Scientist: The target is NrdH-redoxin from Actinomycetota: MLGRPGCHLCDEARAVIARVADELGVAWEEQSVVGDRALLEQYGEQIPVTFVDGRQHDYWRVDEARLRAALQA

The starting minibinder is: GPESVEEILDRVQRELIRAFRSGNTEALRAAQRRAKEEAGAKDLPELPVDDPERFRKEMEAFRERLREALEEKRRREAQ

In silico complex, binder last:
């Protein structure tokens, strides 16, 4: 997940990702866009951004059913 | 070098999201027309202008339709 400090939507997305990843036994990580001008330019309007296997999966929010389906495919 | 299909989709999505967040309906429609023309797509649905959850959900379908059109266009151009 790409996010930033002080981001309420990031907190909500993180909770969904953490729960689904824990249930499925899938490793995941969070990265901040702070201090990265290219990431801010590319993704700043979409934060939080969720990636699955290097492909952009979702932005602003995370749909639990859709994330679960993508991780099990 | 040429953008991959995935790079085009990411760029188009970024442009549409920026236009949506601007509140400018004309800007959103112009960005949609550019994406449709670039992909050679005929029938892409209009994205909603004022509902973020509908926009997000309909963007999902729009992106997949655009991917199909871009892949078809590239197959034709490779022959």
């Amino acid at each position: 997940m790409l996010g930033r400090p002080g981001c309420h939507l990031c907190d909500e997305a993180r909770a969904v990702i953490a729960r689904v990843a824990d249930e499925l036994g899938v490793a995941w990580e969070e990265q901040s866009v702070v201090g990265d001008r290219a990431l801010l330019e590319q993704y700043g309007e979409q934060i939080p951004v969720t990636f699955v296997d290097g492909r952009q999966h979702d932005y602003w929010r995370v749909d639990e059913a859709r994330l679960r389906a993508a991780l099990q495919a | 070098g040429p953008e991959s299909v995935e790079e085009i989709l990411d760029r188009v999505q970024r442009e549409l999201i920026r236009a949506f967040r601007s509140g400018n309906t004309e800007a959103l429609r112009a960005a949609q027309r550019r994406a449709k023309e670039e992909a050679g797509a005929k029938d892409l649905p209009e994205l909603p202008v004022d509902d973020p959850e509908r926009f997000r959900k309909e963007m999902e379908a729009f992106r997949e339709r655009l991917r199909e059109a871009l892949e078809e266009k590239r197959r034709r151009e490779a022959q």

Colleague: All structures and binding effects here are computed predictions, not laboratory measurements.

Scientist: The first step puts alanine in place of the binder's Arg21 and Arg56. Arg21 contacts the target's Glu45 and Trp60, while Arg56 salt-bridges its Asp58 and hydrogen-bonds to the backbone of Tyr59 and Arg61. What happens?

Colleague: Predicted affinity decreases, and no reliable pose emerges. Alanine probably cannot span either gap. The starting design remains the baseline.

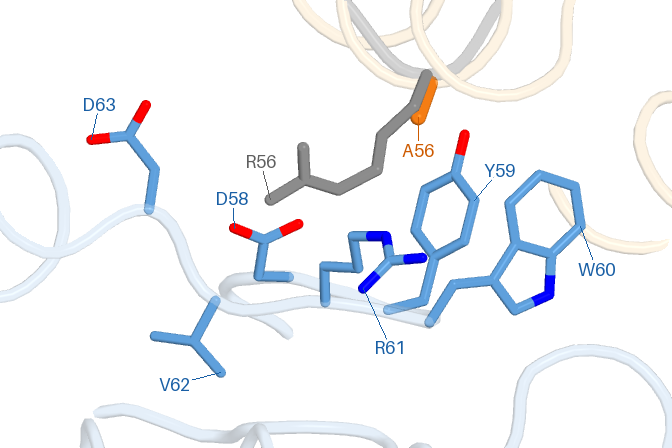
Alanine in place of Arg56, overlaid on the baseline pose beside the target's Asp58 through Asp63, with the old side chain gray, the new orange and target residues blue. Only one of the repeated predictions is pictured each time, with dashes for its possible hydrogen bonds; the discussion ignores those that don't recur across predictions.

Scientist: What about glutamate in place of Gln13, which hydrogen-bonds to the target's Gln46 and Gln56, and leucine in place of Thr25, which has no steady contact?

Colleague: Computed binding goes down, with an uncertain pose. Losing glutamine's hydrogen-bond donor may be responsible. The baseline stays.

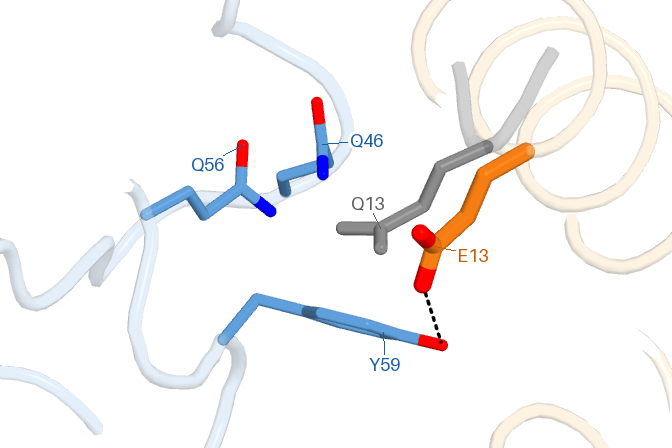
Glutamate in place of Gln13, near the target's Gln46, Gln56 and Tyr59.

Scientist: And glutamate in place of Arg11, which lacks a steady partner, with lysine in place of Arg14, which rests on the target's Gln42?

Colleague: This is predicted to bind better and becomes the baseline. Glu11 only grazes the target's Gln42. Lys14 keeps that contact and salt-bridges the target's Glu41, as does the binder's Arg18. The added charge pairing probably helps.

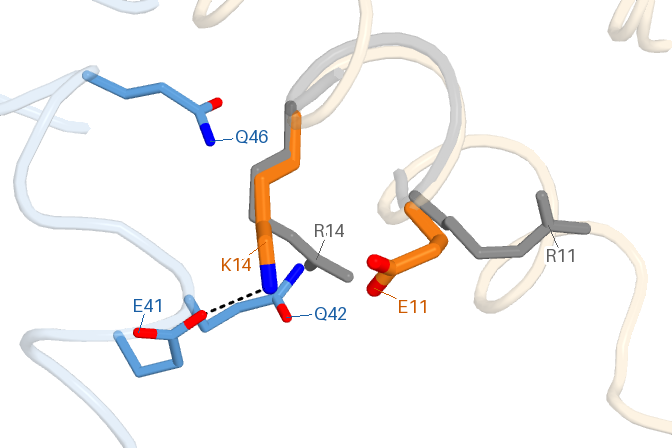
Lysine in place of Arg14 and glutamate in place of Arg11, near the target's Glu41, Gln42 and Gln46.

Scientist: Next come aspartate in place of Glu53, tryptophan in place of Arg56 and histidine in place of Glu60. Glu53 brushes the target's Arg61, while Arg56 and Glu60 salt-bridge its Asp58 and Arg66, respectively.

Colleague: Predicted affinity increases sharply, and all three carry forward. Asp53 salt-bridges the target's Arg61. Trp56 lies along the target from Asp58 through Asp63, hydrogen-bonding to Asp58 and Tyr59's backbone. His60 hydrogen-bonds to the target's Asp58 and Arg66. The broad indole ring plausibly buries more surface, but no edit can be credited alone.

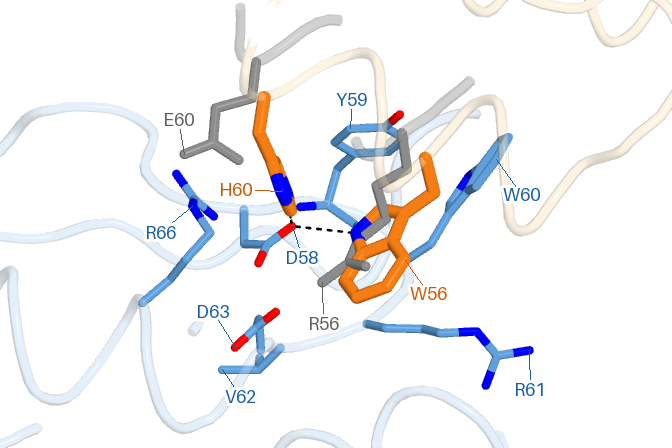
Tryptophan in place of Arg56 and histidine in place of Glu60, beside the target's Asp58 through Asp63 and Arg66.

Scientist: What about arginine in place of Glu11, now hydrogen-bonded to the target's Gln42, and glutamate in place of Arg67, which sits near the target's Arg55?

Colleague: Computed binding goes up, giving a new baseline. Neither new residue has a steady contact, but the binder's Lys57 gains a salt bridge to the target's Asp63. Relieving repulsion between the two arginines may contribute.

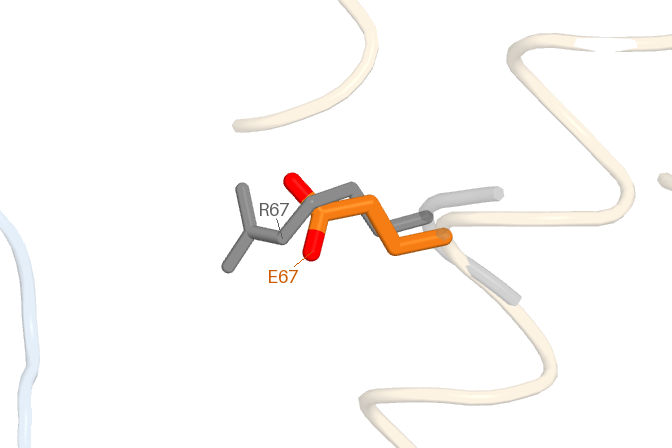
Glutamate in place of Arg67, with no target residue close enough to draw.

Scientist: Consider phenylalanine in place of Ile17, glycine in place of Phe20 and glutamine in place of Trp56. Ile17 nestles against the target's Glu45, Gln46, Tyr59 and Trp60, Phe20 touches that tryptophan, and Trp56 covers the adjoining loop.

Colleague: The variant is predicted to bind far worse, with no dependable pose, so the baseline stands. Two aromatic contacts are removed, and phenylalanine may crowd isoleucine's space.

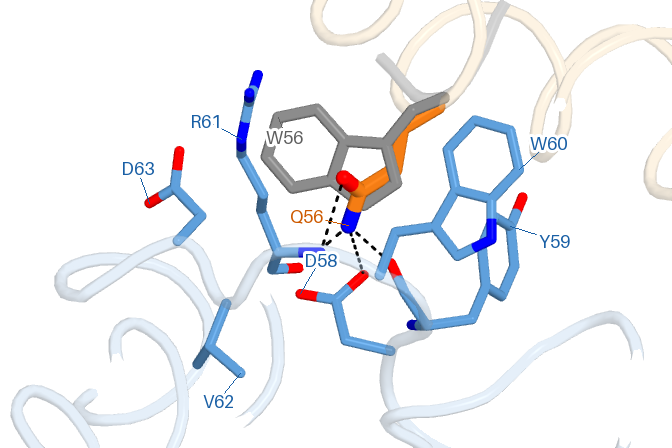
Glutamine in place of Trp56, beside the target's Asp58 through Asp63.

Scientist: And glutamate in place of Trp56 with arginine in place of His60? Both old residues hydrogen-bond to the target's Asp58, and His60 also to its Arg66.

Colleague: Computed binding goes down steeply, and the placement is uncertain. Beyond losing the indole, the edits probably set like charges against the target's Asp58 and Arg66. Neither is kept.

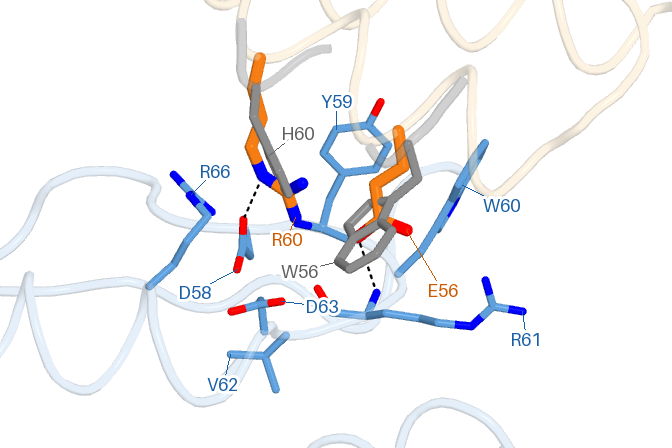
Glutamate in place of Trp56 and arginine in place of His60, beside the target's Asp58 through Asp63 and Arg66.

Scientist: Now take glutamine in place of Glu6, tyrosine in place of Arg18 and alanine in place of Met59. Glu6 salt-bridges the target's Arg55, Arg18 now salt-bridges its Glu45, and Met59 lies against its Tyr59.

Colleague: Predicted affinity decreases greatly, so the baseline holds. Gln6 still hydrogen-bonds to the target's Arg55, but Tyr18 and Ala59 hardly reach their partners. The binder's Lys14 also loses its salt bridge. Weaker charge pairing and packing likely add up.

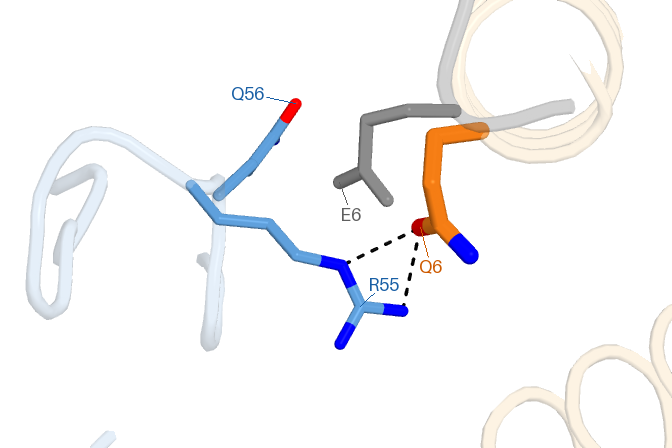
Glutamine in place of Glu6, near the target's Arg55 and Gln56.

Scientist: How about aspartate in place of Lys14, which pairs with the target's Glu41, and lysine in place of Arg21, which leans on its Glu45 and Trp60?

Colleague: That is predicted to bind much worse, without a trustworthy pose, and is dropped. Aspartate probably repels the target's Glu41, and lysine lacks arginine's flat group for packing against a ring.

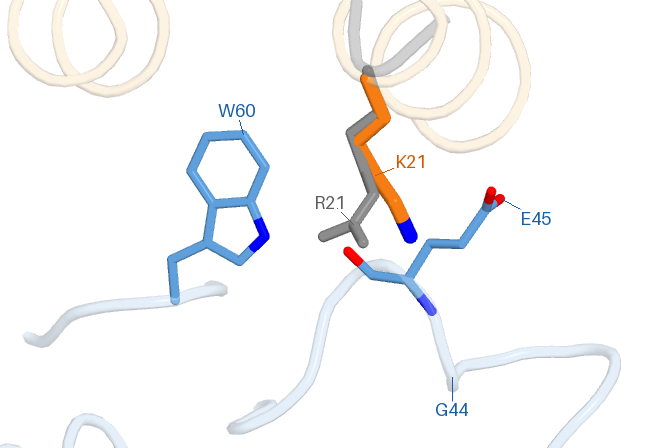
Lysine in place of Arg21, overlaid on the baseline pose near the target's Gly44, Glu45 and Trp60.

Scientist: And glutamine in place of Arg21 with alanine in place of Met59, which touch the target's Trp60 and Tyr59, respectively?

Colleague: Computed binding goes down a long way, leaving the pose unresolved and the baseline unchanged. Shorter side chains may leave both target rings less covered.

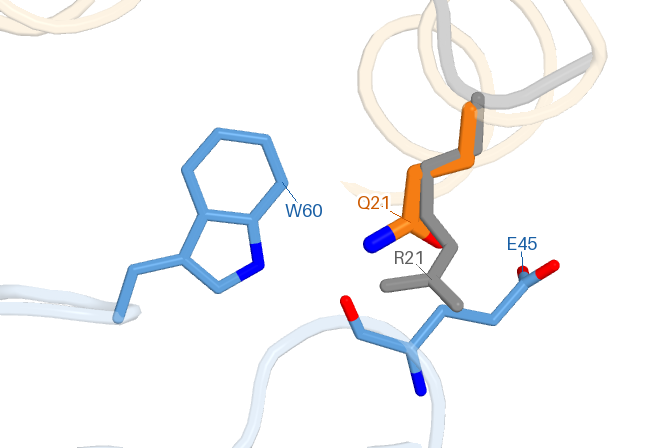
Glutamine in place of Arg21, overlaid on the baseline pose near the target's Glu45 and Trp60.

Scientist: What of isoleucine in place of Asp10, which skims the target's Gln56, and tyrosine in place of Lys14, the partner of its Glu41?

Colleague: There is a large decrease in predicted affinity and no reliable pose, so both are dropped. Tyrosine cannot form lysine's salt bridge, which may explain some of it.

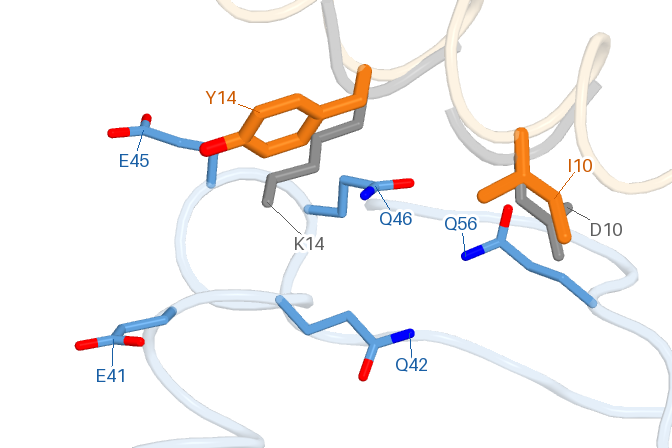
Tyrosine in place of Lys14 and isoleucine in place of Asp10, near the target's Glu41, Gln42 and Gln56.

Scientist: Another step has histidine in place of Arg18, alanine in place of Phe55 and glutamate in place of Met59. The old residues contact the target's Glu45, Trp60 and Tyr59, respectively.

Colleague: It is predicted to bind far worse, with no settled placement. Mostly neutral histidine likely gives up the salt bridge, while the other edits strip hydrophobic cover from the rings. The baseline remains.

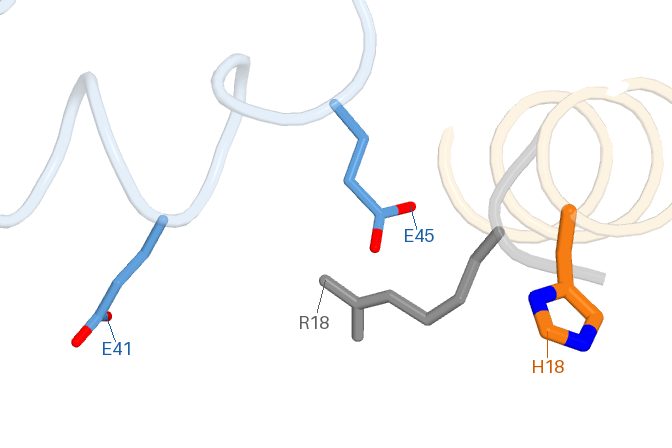
Histidine in place of Arg18, near the target's Glu41 and Glu45.

Scientist: What about lysine in place of Glu6, paired with the target's Arg55, and glutamate in place of Arg21, beside its Glu45 and Trp60?

Colleague: Predicted affinity decreases steeply, and the pose is doubtful. Each reversal would bring like charges together, a plausible cause. Neither carries forward.

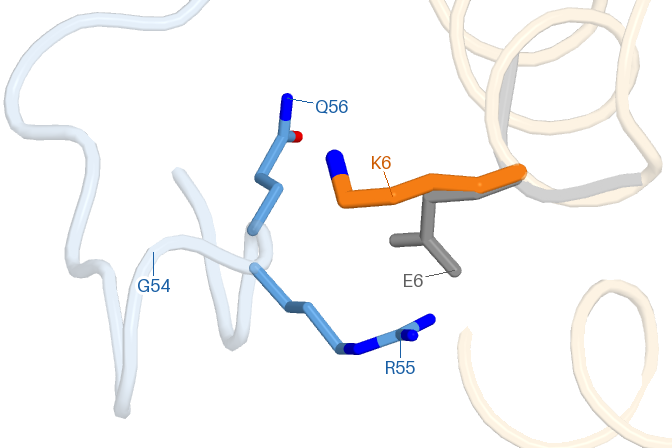
Lysine in place of Glu6, overlaid on the baseline pose near the target's Gly54, Arg55 and Gln56.

Scientist: And glutamate in place of both Gln13, hydrogen-bonded to the target's Gln46 and Gln56, and Arg18, paired with its Glu45?

Colleague: Computed binding goes down sharply, so the baseline stays. Glu13 touches the target's Tyr59 but loses both hydrogen bonds, and Glu18 lies against the target's Glu45. The binder's Lys14 and Lys57 lose their salt bridges too. This acidic patch seems to disfavor more negative charge.

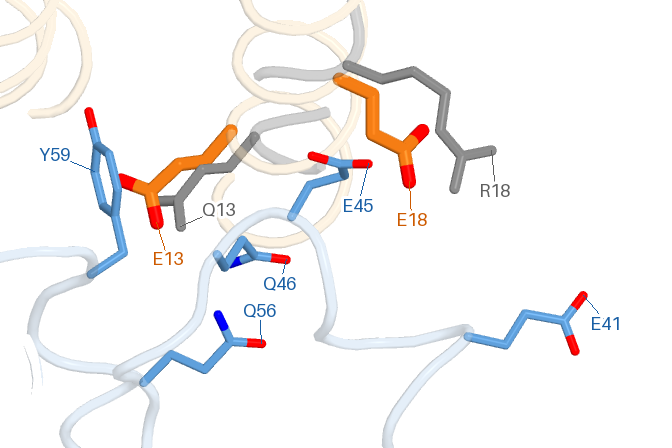
Glutamate in place of Gln13 and Arg18, near the target's Glu41, Glu45, Gln46, Gln56 and Tyr59.

Scientist: Take serine in place of Glu6, glutamate in place of Asp10 and phenylalanine in place of Lys14. The old residues meet the target's Arg55, Gln56 and Glu41, respectively, Asp10 only faintly.

Colleague: The design is predicted to bind much worse, has no dependable pose and is set aside. Removing two salt bridges is the likely reason.

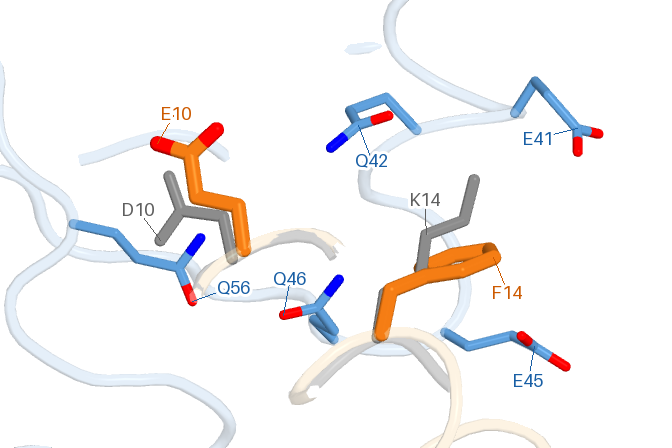
Phenylalanine in place of Lys14 and glutamate in place of Asp10, overlaid on the baseline pose near the target's Glu41, Gln42 and Gln56.

Scientist: And isoleucine in place of Asp10, just touching the target's Gln56, with glutamine in place of Arg18, salt-bridged to its Glu45?

Colleague: Predicted affinity decreases greatly, and the baseline holds. Ile10 does settle against the target's Gln56, but Gln18 scarcely reaches its Glu45, and the binder's Lys14 and Lys57 lose their salt bridges. The added packing apparently cannot compensate.

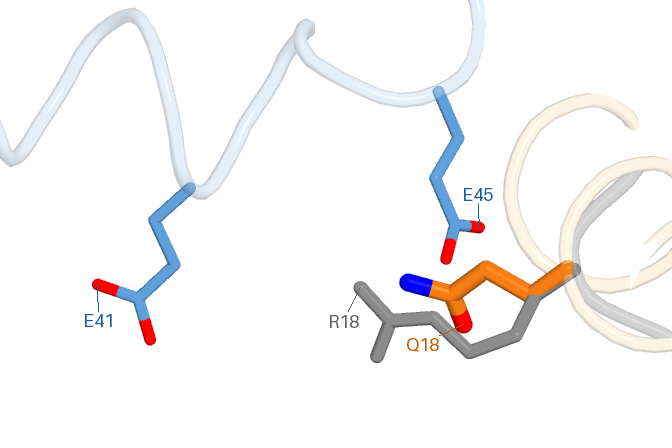
Glutamine in place of Arg18, near the target's Glu41 and Glu45.

Scientist: Which design is best overall?

Colleague: The baseline from step five, which has a confidently modelled interface and is predicted to bind far better than the start. It carries Lys14, Asp53, Trp56, His60 and Glu67: GPESVEEILDRVQKELIRAFRSGNTEALRAAQRRAKEEAGAKDLPELPVDDPDRFWKEMHAFRERLEEALEEKRRREAQ

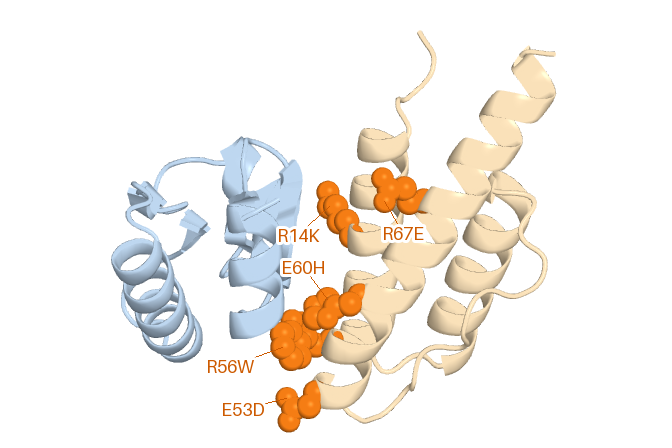
The final complex, with the target pale blue, the binder pale orange and side chains that differ from the start as orange spheres.

Scientist: What does this target want from a binder?

Colleague: The edits came in groups, so individual roles are inferred. The predictions favor hydrophobic cover for the target's Tyr59 and Trp60 from the binder's Ile17, Phe20, Phe55 and Met59, with Arg21 alongside. They also favor a broad aromatic at binder position 56 along the target's loop, and histidine at 60 bridging the target's Asp58 and Arg66.

Around that core, the binder's Lys14, Arg18 and Lys57 supply positive charge for the target's Glu41, Glu45 and Asp63. The binder's Glu6 and Asp53 supply negative charge for the target's Arg55 and Arg61, and position 13 suits a neutral amide. The predictions disfavor shrinking the core side chains, neutralizing those charge pairs, and placing acids near the target's glutamates or positive charges near its arginines.